# Editing a minibinder against RecX

The target is the regulatory protein RecX from Marinilabiliaceae.

Target sequence: MTFEQALLKASHICARQEKCIFDIQKKLNDWQVEPNIAQRVIDQLIKEKFIDEERYIRFYVKDKFLFNRWGKIKIRWQLKAKQISGKQVDTALEQINMGEYRQALAQLLIQKKRSIKNDDPFKTKASLIRYASSRGFEPPLIYQILDNEVMSDNK

Starting binder: MSKEEIREFLAGFKDREALKRMKTELITILADLWAEDEKTGSSDEELMDAINIVMNMLEVVEEKLQ

The predicted pose of the binder on its target:
């Protein structure tokens, strides 16, 4: 695959969906593009703003929080799996409105509670903690939301 | 496994290059576990437990690498 062929194919992918360097590098590797050509393609995609990792991080954080209902811990580790970390990630995660974050967690827990068929409130609370923490929400916040908004029946 | 139990298990482990390799492997394992969790619709509690343990391990490994 020539530089021009690889650039055209990769640019079409970027035009359809936000991509980071890791995503496109993986595609170029799968297409068996020569390493020197692959690097030139990535450099050109960055120059032309088909790839912008700050833009990618902002989109990824918003998308995964709003639509996949992930907590910040999961978003951070999933970005690290794409070799993305550091202050740009911290900044993007800090832009999530705390009120929206708390409300999203509360709604997640209320909906999960409806699917738990258990009369024991302690077992129910343990299952909810297990669930929310596995989705990357911070345990101190989980405890607070459960006590104040989900399990608040004075038992 | 709690974070404290993991800290005790790793207390004498000081090889920074081995810790870096362990971190990389745990990140991959965690991503795979999360992909599997999505397939179950987050209904498998053993899988949730595994995810939580791996996240605890990653936190402790990061502490030791600071």
């Amino acid at each position: 695959m020539t530089f021009e062929q690889a650039l055209l194919k990769a640019s079409h992918i970027c035009a359809r969906q936000e991509k980071c360097i890791f995503d496109i590098q993986k595609k170029l590797n799968d297409w068996q593009v020569e390493p020197n050509i692959a690097q030139r393609v990535i450099d050109q995609l960055i120059k032309e703003k088909f790839i912008d990792e700050e833009r990618y991080i902002r989109f990824y954080v918003k998308d995964k929080f709003l639509f996949n209902r992930w907590g910040k811990i999961k978003i951070r580790w999933q970005l690290k799996a794409k070799q993305i970390s550091g202050k740009q990630v911290d900044t993007a995660l800090e832009q999530i409105n705390m009120g929206e974050y708390r409300q999203a967690l509360a709604q997640l827990l209320i909906q999960k509670k409806r699917s738990i068929k258990n009369d024991d409130p302690f077992k129910t609370k343990a299952s909810l903690i297990r669930y929310a923490s596995s989705r990357g929400f911070e345990p101190p916040l989980i405890y607070q939301i459960l006590d104040n908004e989900v399990m608040s029946d004075n038992k | 496994m709690s974070k404290e139990e993991i800290r005790e298990f790793l207390a004498g482990f000081k090889d920074r290059e081995a810790l870096k390799r362990m971190k990389t492997e745990l990140i991959t394992i965690l991503a795979d576990l999360w992909a599997e969790d999505e397939k179950t619709g987050s209904s498998d509690e053993e899988l949730m437990d595994a995810i939580n343990i791996v996240m605890n391990m990653l936190e402790v490994v990061e502490e030791k690498l600071q």

All structures and effects on binding here are computed predictions, best read as plausible guesses rather than measurements.

## Trial 1: L58W and E62L

What happens when the binder's helix 3 takes a bulkier side chain, L58W, and gives up a charge, E62L?

Result: Predicted binding is greatly reduced, so the starting design remains the incumbent, the best so far. Binder L58 and E62 originally lie against target W77, and E62 forms a salt bridge with target K80. The variant cannot be placed reliably, so crowding and the lost charge are only possible causes.

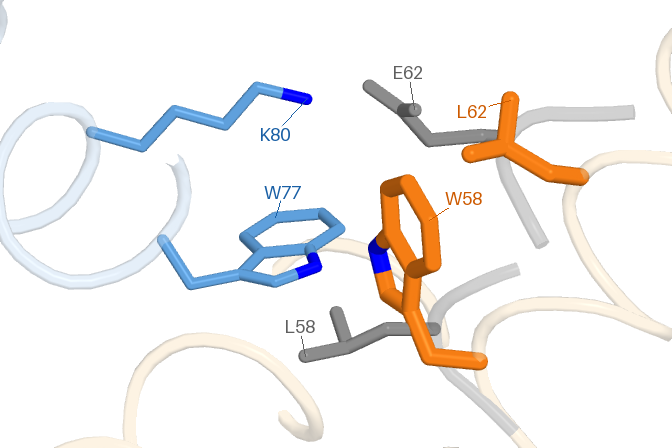
L58W and E62L beside target W77 and K80, with old side chains gray, new ones orange and target residues blue. Each close-up shows one of several predicted models, with close polar atoms joined by dashes; the text goes by what most predictions agree on, which may be fewer bonds.

## Trial 2: S42E and E62Y

How does the binder fare with S42E in its loop and E62Y in helix 3?

Result: The modelled interaction gets much weaker. Binder S42 touches target Y131 and hydrogen-bonds to target R135 and, through its backbone, K112; E42 holds no stable contact. Binder Y62 still meets target W77 and trades the K80 salt bridge for a hydrogen bond. Losing the loop's attachment may outweigh new links from binder E38 to target W70 and K74.

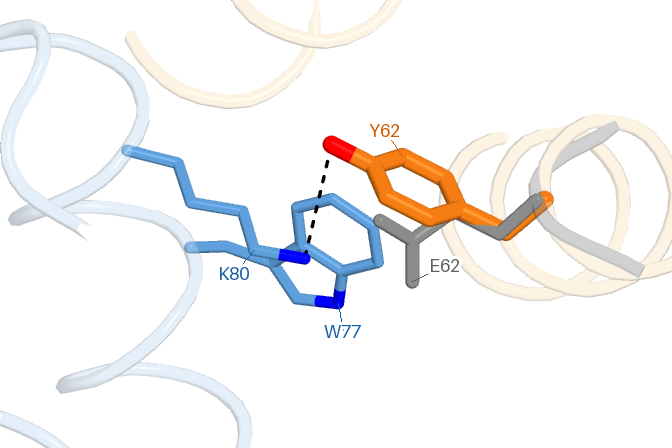
E62Y with target W77 and K80.

## Trial 3: S42I and E62D

What if the same binder positions take hydrophobic S42I and the shorter acid E62D?

Result: Predicted binding falls sharply, and no dependable pose emerges. Isoleucine lacks serine's hydrogen-bonding hydroxyl, and aspartate may not reach target K80, but neither explanation is tested alone.

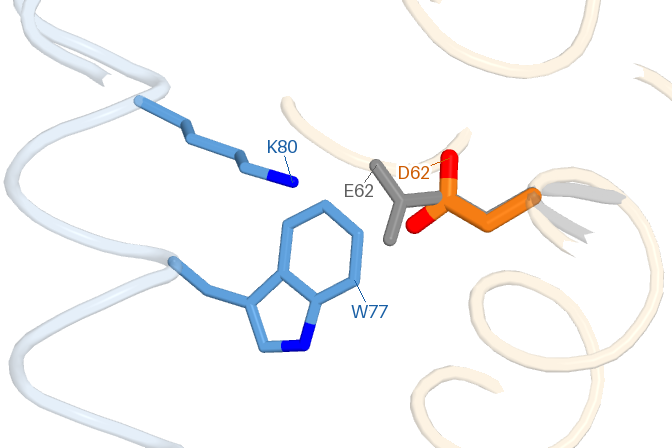
E62D laid onto the incumbent's pose, with target W77 and K80.

## Trial 4: I27M, L30V and M48A

What comes of combining I27M and L30V in the binder's helix 2 with M48A in helix 3?

Result: The modelled interaction is far weaker. Binder M27 keeps isoleucine's contacts with target W77, K80 and A81, but V30 loses leucine's hold on W77. Binder A48 retains target R130 while giving up Y131 and S134. The shortened side chains probably leave the interface underfilled.

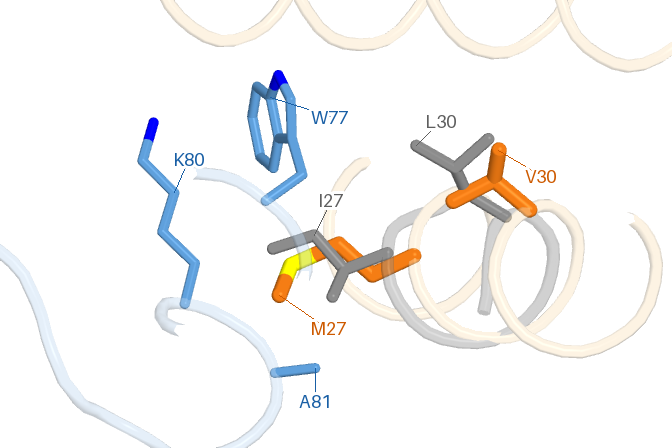
I27M and L30V with target W77, K80 and A81.

## Trial 5: L30F, D49P and E62K

How does the binder respond to L30F in helix 2, with D49P and E62K in helix 3?

Result: Predicted binding is greatly reduced, leaving no trustworthy pose. The edits enlarge a leucine beside target W77 and remove the acids paired with target R130 and K80. Proline may also distort the helix, and the new lysine may repel K80.

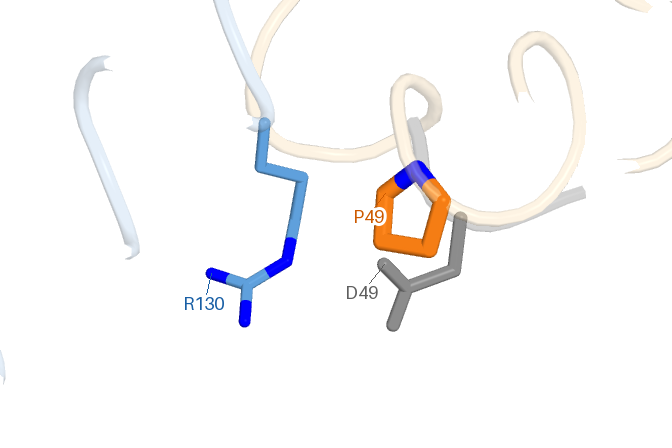
D49P laid onto the incumbent's pose, with target R130.

## Trial 6: I27F and A31V

What does extra bulk in the binder's helix 2, from I27F and A31V, do?

Result: It makes the modelled interaction much weaker. Binder F27 still covers target W77, K80 and A81, while V31 only grazes target Q78 and A81. Elsewhere, binder E38 gains bonds to target W70 and K74, but binder E45 loses its hydrogen bond to target S127 and its packing against R130. The bulk may shift how the helices sit.

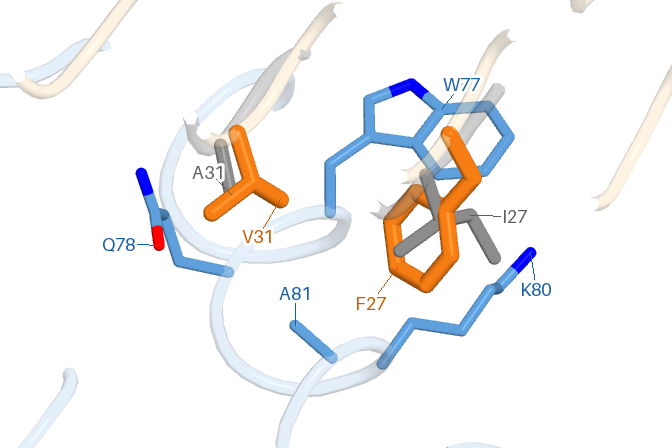
I27F and A31V with target W77, Q78, K80 and A81.

## Trial 7: E38Y, E45D and E62V

What follows from replacing binder glutamates through E38Y in helix 2 and E45D and E62V in helix 3?

Result: Predicted binding is reduced. In the incumbent, E38 brushes target N68, E45 engages target S127 and R130, and E62 meets target W77 and K80. The variant sits differently, with none of the replacements in steady contact, perhaps because the old salt bridges help orient the binder.

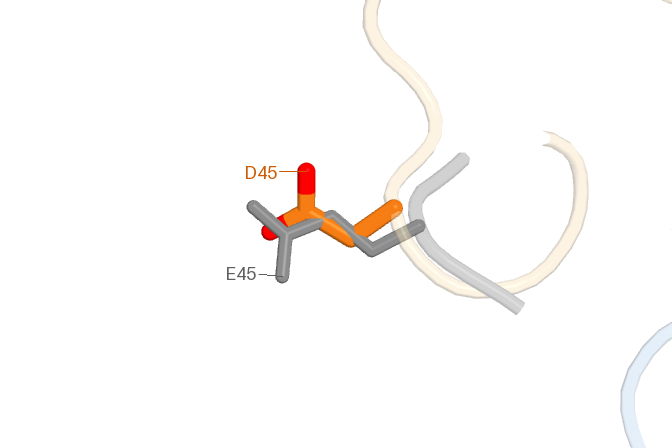
E45D with the old binder laid onto the new pose, and no target residue near enough to draw.

## Trial 8: K23H and M55I

How does the binder fare with K23H in helix 2 and M55I in helix 3?

Result: Predicted binding is improved, and this variant becomes the incumbent. Binder K23 puts a positive charge near target K80, whereas the mostly neutral H23 lightly touches K80 and W77. Binder position 55 moves its packing from target S134 to hydrophobic I73. Less repulsion, a better nonpolar match or both could explain the gain.

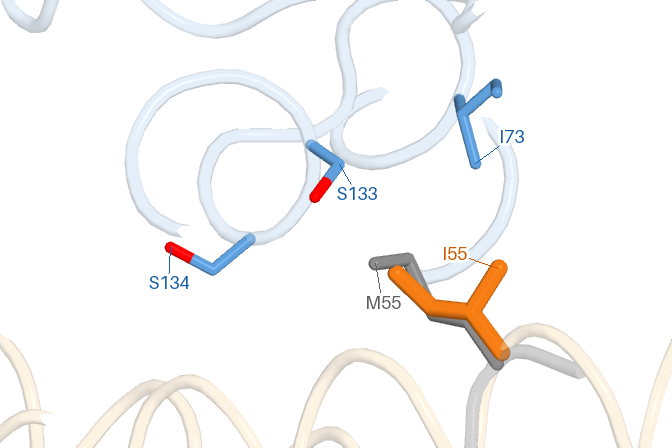
M55I with target I73, S133 and S134.

## Trial 9: M48I and L58F

What if the binder's helix 3 swaps hydrophobic shapes through M48I and L58F?

Result: The modelled interaction weakens greatly. Binder I48 keeps target R130 and Y131 but loses S134, while F58 stays against target W77. Binder E45 also loses its hydrogen bond to target S127 and its packing on R130, suggesting that shape matters as well as hydrophobicity.

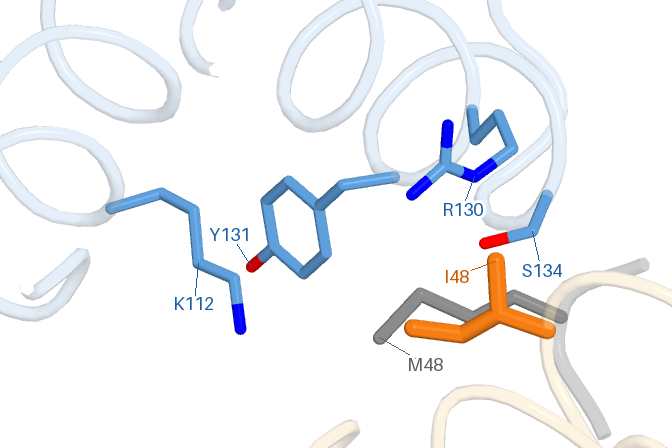
M48I with target K112, R130, Y131 and S134.

## Trial 10: H23M, I27V and S42G

What happens with H23M and I27V in the binder's helix 2 and S42G in its loop?

Result: The modelled interaction gets stronger, and all three edits pass into the new incumbent. Binder M23, like histidine, only skims target W77 and K80, and V27 preserves isoleucine's contacts. Binder G42 gives up target Y131 and R135 but keeps the backbone hydrogen bond to K112, while binder E62 loses its salt bridge to target K80. Glycine may ease the loop's geometry, though the contacts do not explain the gain.

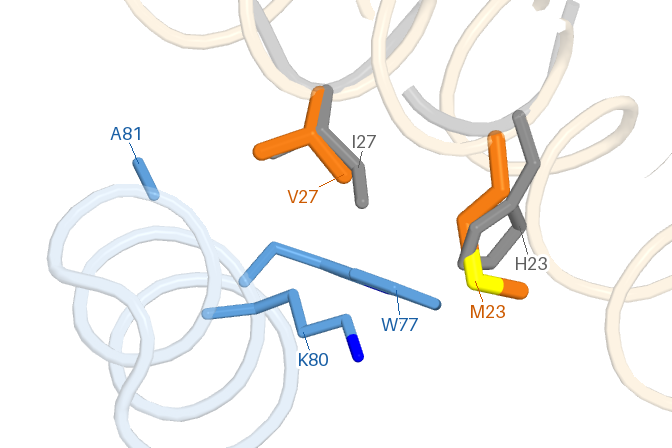
I27V and H23M with target W77, K80 and A81.

## Trial 11: L58N and E62N

How do the polar amides of L58N and E62N affect the binder when placed in helix 3?

Result: Predicted binding drops steeply. In the incumbent, L58 and E62 both rest on target W77, and E62 now pairs with target R76. Neither asparagine makes a lasting contact, and the pose changes. Short polar side chains seem poorly suited to covering tryptophan's broad ring.

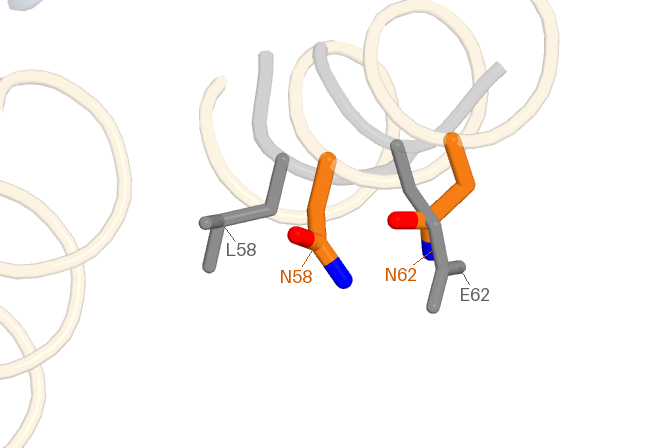
E62N and L58N with the old binder laid onto the new pose, and no target residue near enough to draw.

## Trial 12: W34T and S43Q

What comes of W34T in the binder's helix 2 together with S43Q in its loop?

Result: The modelled interaction is much weaker, with no reliable placement. Binder W34 spans target K74, W77 and Q78 and hydrogen-bonds to the backbone of target S134, while binder S43 merely brushes target K112. Threonine is probably too small to stand in for tryptophan, although S43Q may contribute.

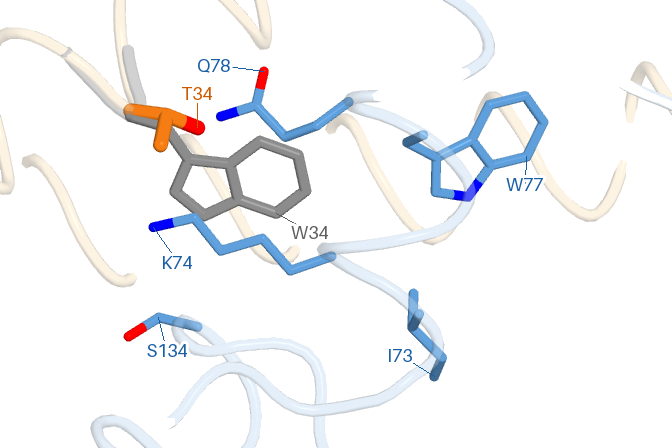
W34T laid onto the incumbent's pose, with target I73, K74, W77, Q78 and S134.

## Trial 13: V27T, L30F and E62W

How does the binder respond to V27T and L30F in helix 2, plus E62W in helix 3?

Result: Predicted binding is greatly reduced. Binder F30 reaches target K74 and Q78 as well as W77, and binder M23 settles against W77. However, binder T27 loses that ring, and W62 keeps it but cannot form the salt bridge to target R76. Added aromatic packing apparently does not ensure a better fit.

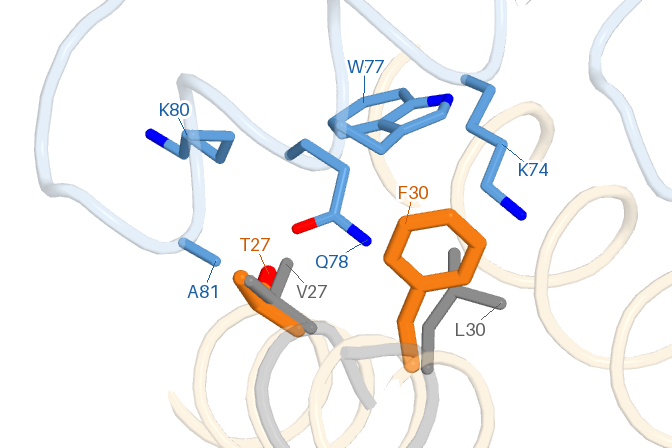
V27T and L30F with target K74, W77, Q78, K80 and A81.

## Trial 14: V27I, W34E and E45Y

What if the binder takes V27I and W34E in helix 2 and E45Y in helix 3?

Result: The modelled interaction gets far weaker, and the pose is uncertain. Isoleucine occupies binder position 27 in earlier incumbents, so suspicion falls on the other edits. They remove the ring lying against target K74, W77 and Q78 and the acid paired with target R130.

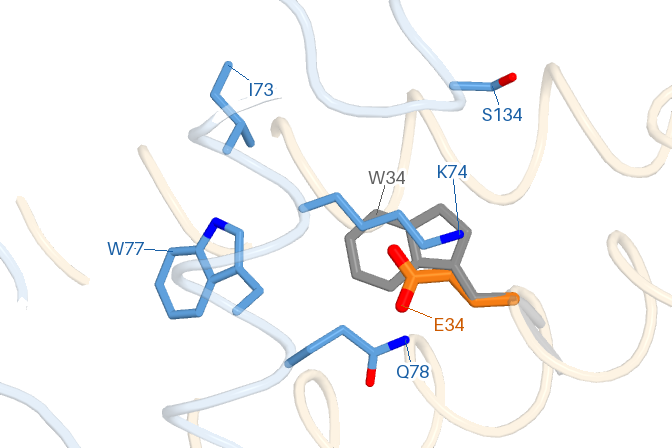
W34E laid onto the incumbent's pose, with target I73, K74, W77, Q78 and S134.

## Trial 15: L30Q, I55T and L58M

What follows from L30Q in the binder's helix 2, alongside I55T and L58M in helix 3?

Result: Predicted binding falls a long way, and no credible pose remains. The incumbent's L30 and L58 contact target W77, and its I55 contacts target I73. Glutamine and threonine bring polar groups to this nonpolar patch, plausibly making it costlier to bury.

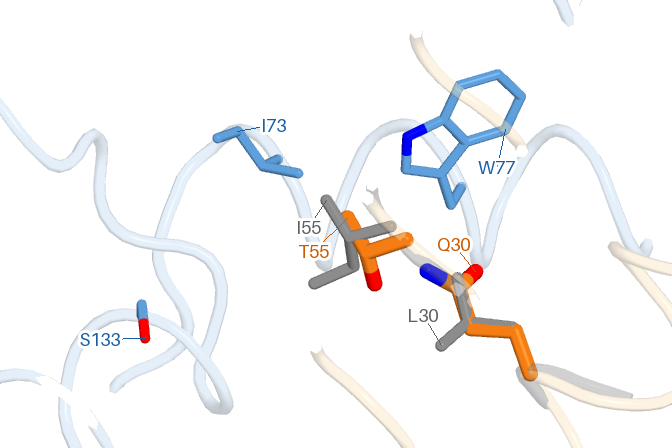
I55T and L30Q laid onto the incumbent's pose, with target I73, W77 and S133.

## Trial 16: V27Y and L58T

How does the binder fare with V27Y in helix 2 and L58T in helix 3?

Result: The modelled interaction weakens sharply. Binder Y27 retains target W77, K80 and A81, T58 retains W77, and binder M23 now presses on that ring too. Farther away, binder E45 loses its hydrogen bond to target S127 and binder M48 leaves target R130, hinting that the altered sizes disturb the wider fit.

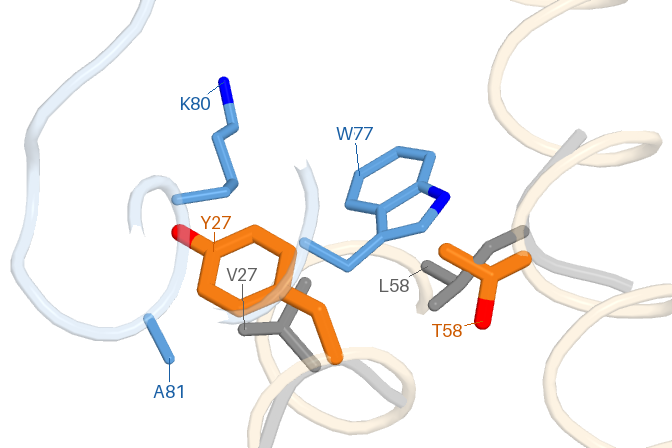
V27Y and L58T with target W77, K80 and A81.

## The final design: K23M, I27V, S42G and M55I

The design from trial 10 is the overall best, with predicted binding greatly improved over the start.

Final binder: MSKEEIREFLAGFKDREALKRMMTELVTILADLWAEDEKTGGSDEELMDAINIVINMLEVVEEKLQ

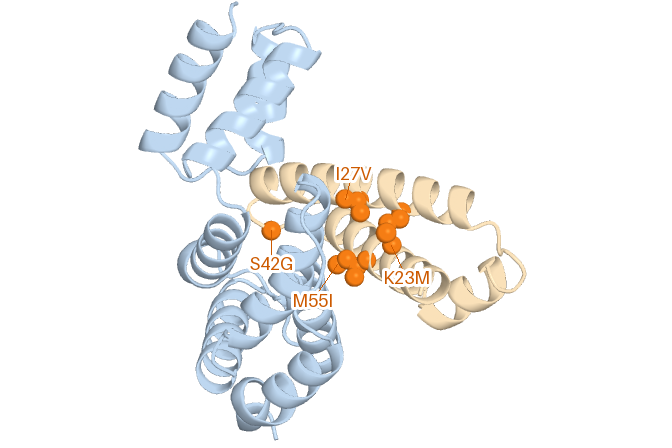
The final complex, with the target pale blue, the binder pale orange and side chains that differ from the start as orange spheres.

## What this target wants

Around target W77 and I73, the predictions favor moderately sized aliphatic side chains: binder V27, L30, I55 and L58. They also favor keeping binder W34, whose large ring links this patch to the backbone of target S134.

Near target R130, the favored binder offers the acids E45 and D49, with M48 and I51 packing on target S134 and N52 hydrogen-bonding to target S133 and the nearby backbone. Binder E62 supplies another acid for target R76, and the backbone of binder G42 holds target K112. A neutral residue at binder position 23 appears preferable beside target K80.

The predictions disfavor aromatic bulk at binder positions 27, 30 and 58, polar replacements in the hydrophobic patch, and replacing W34, M48 or the interface acids. Every trial combines edits, so these preferences for individual positions remain inferences.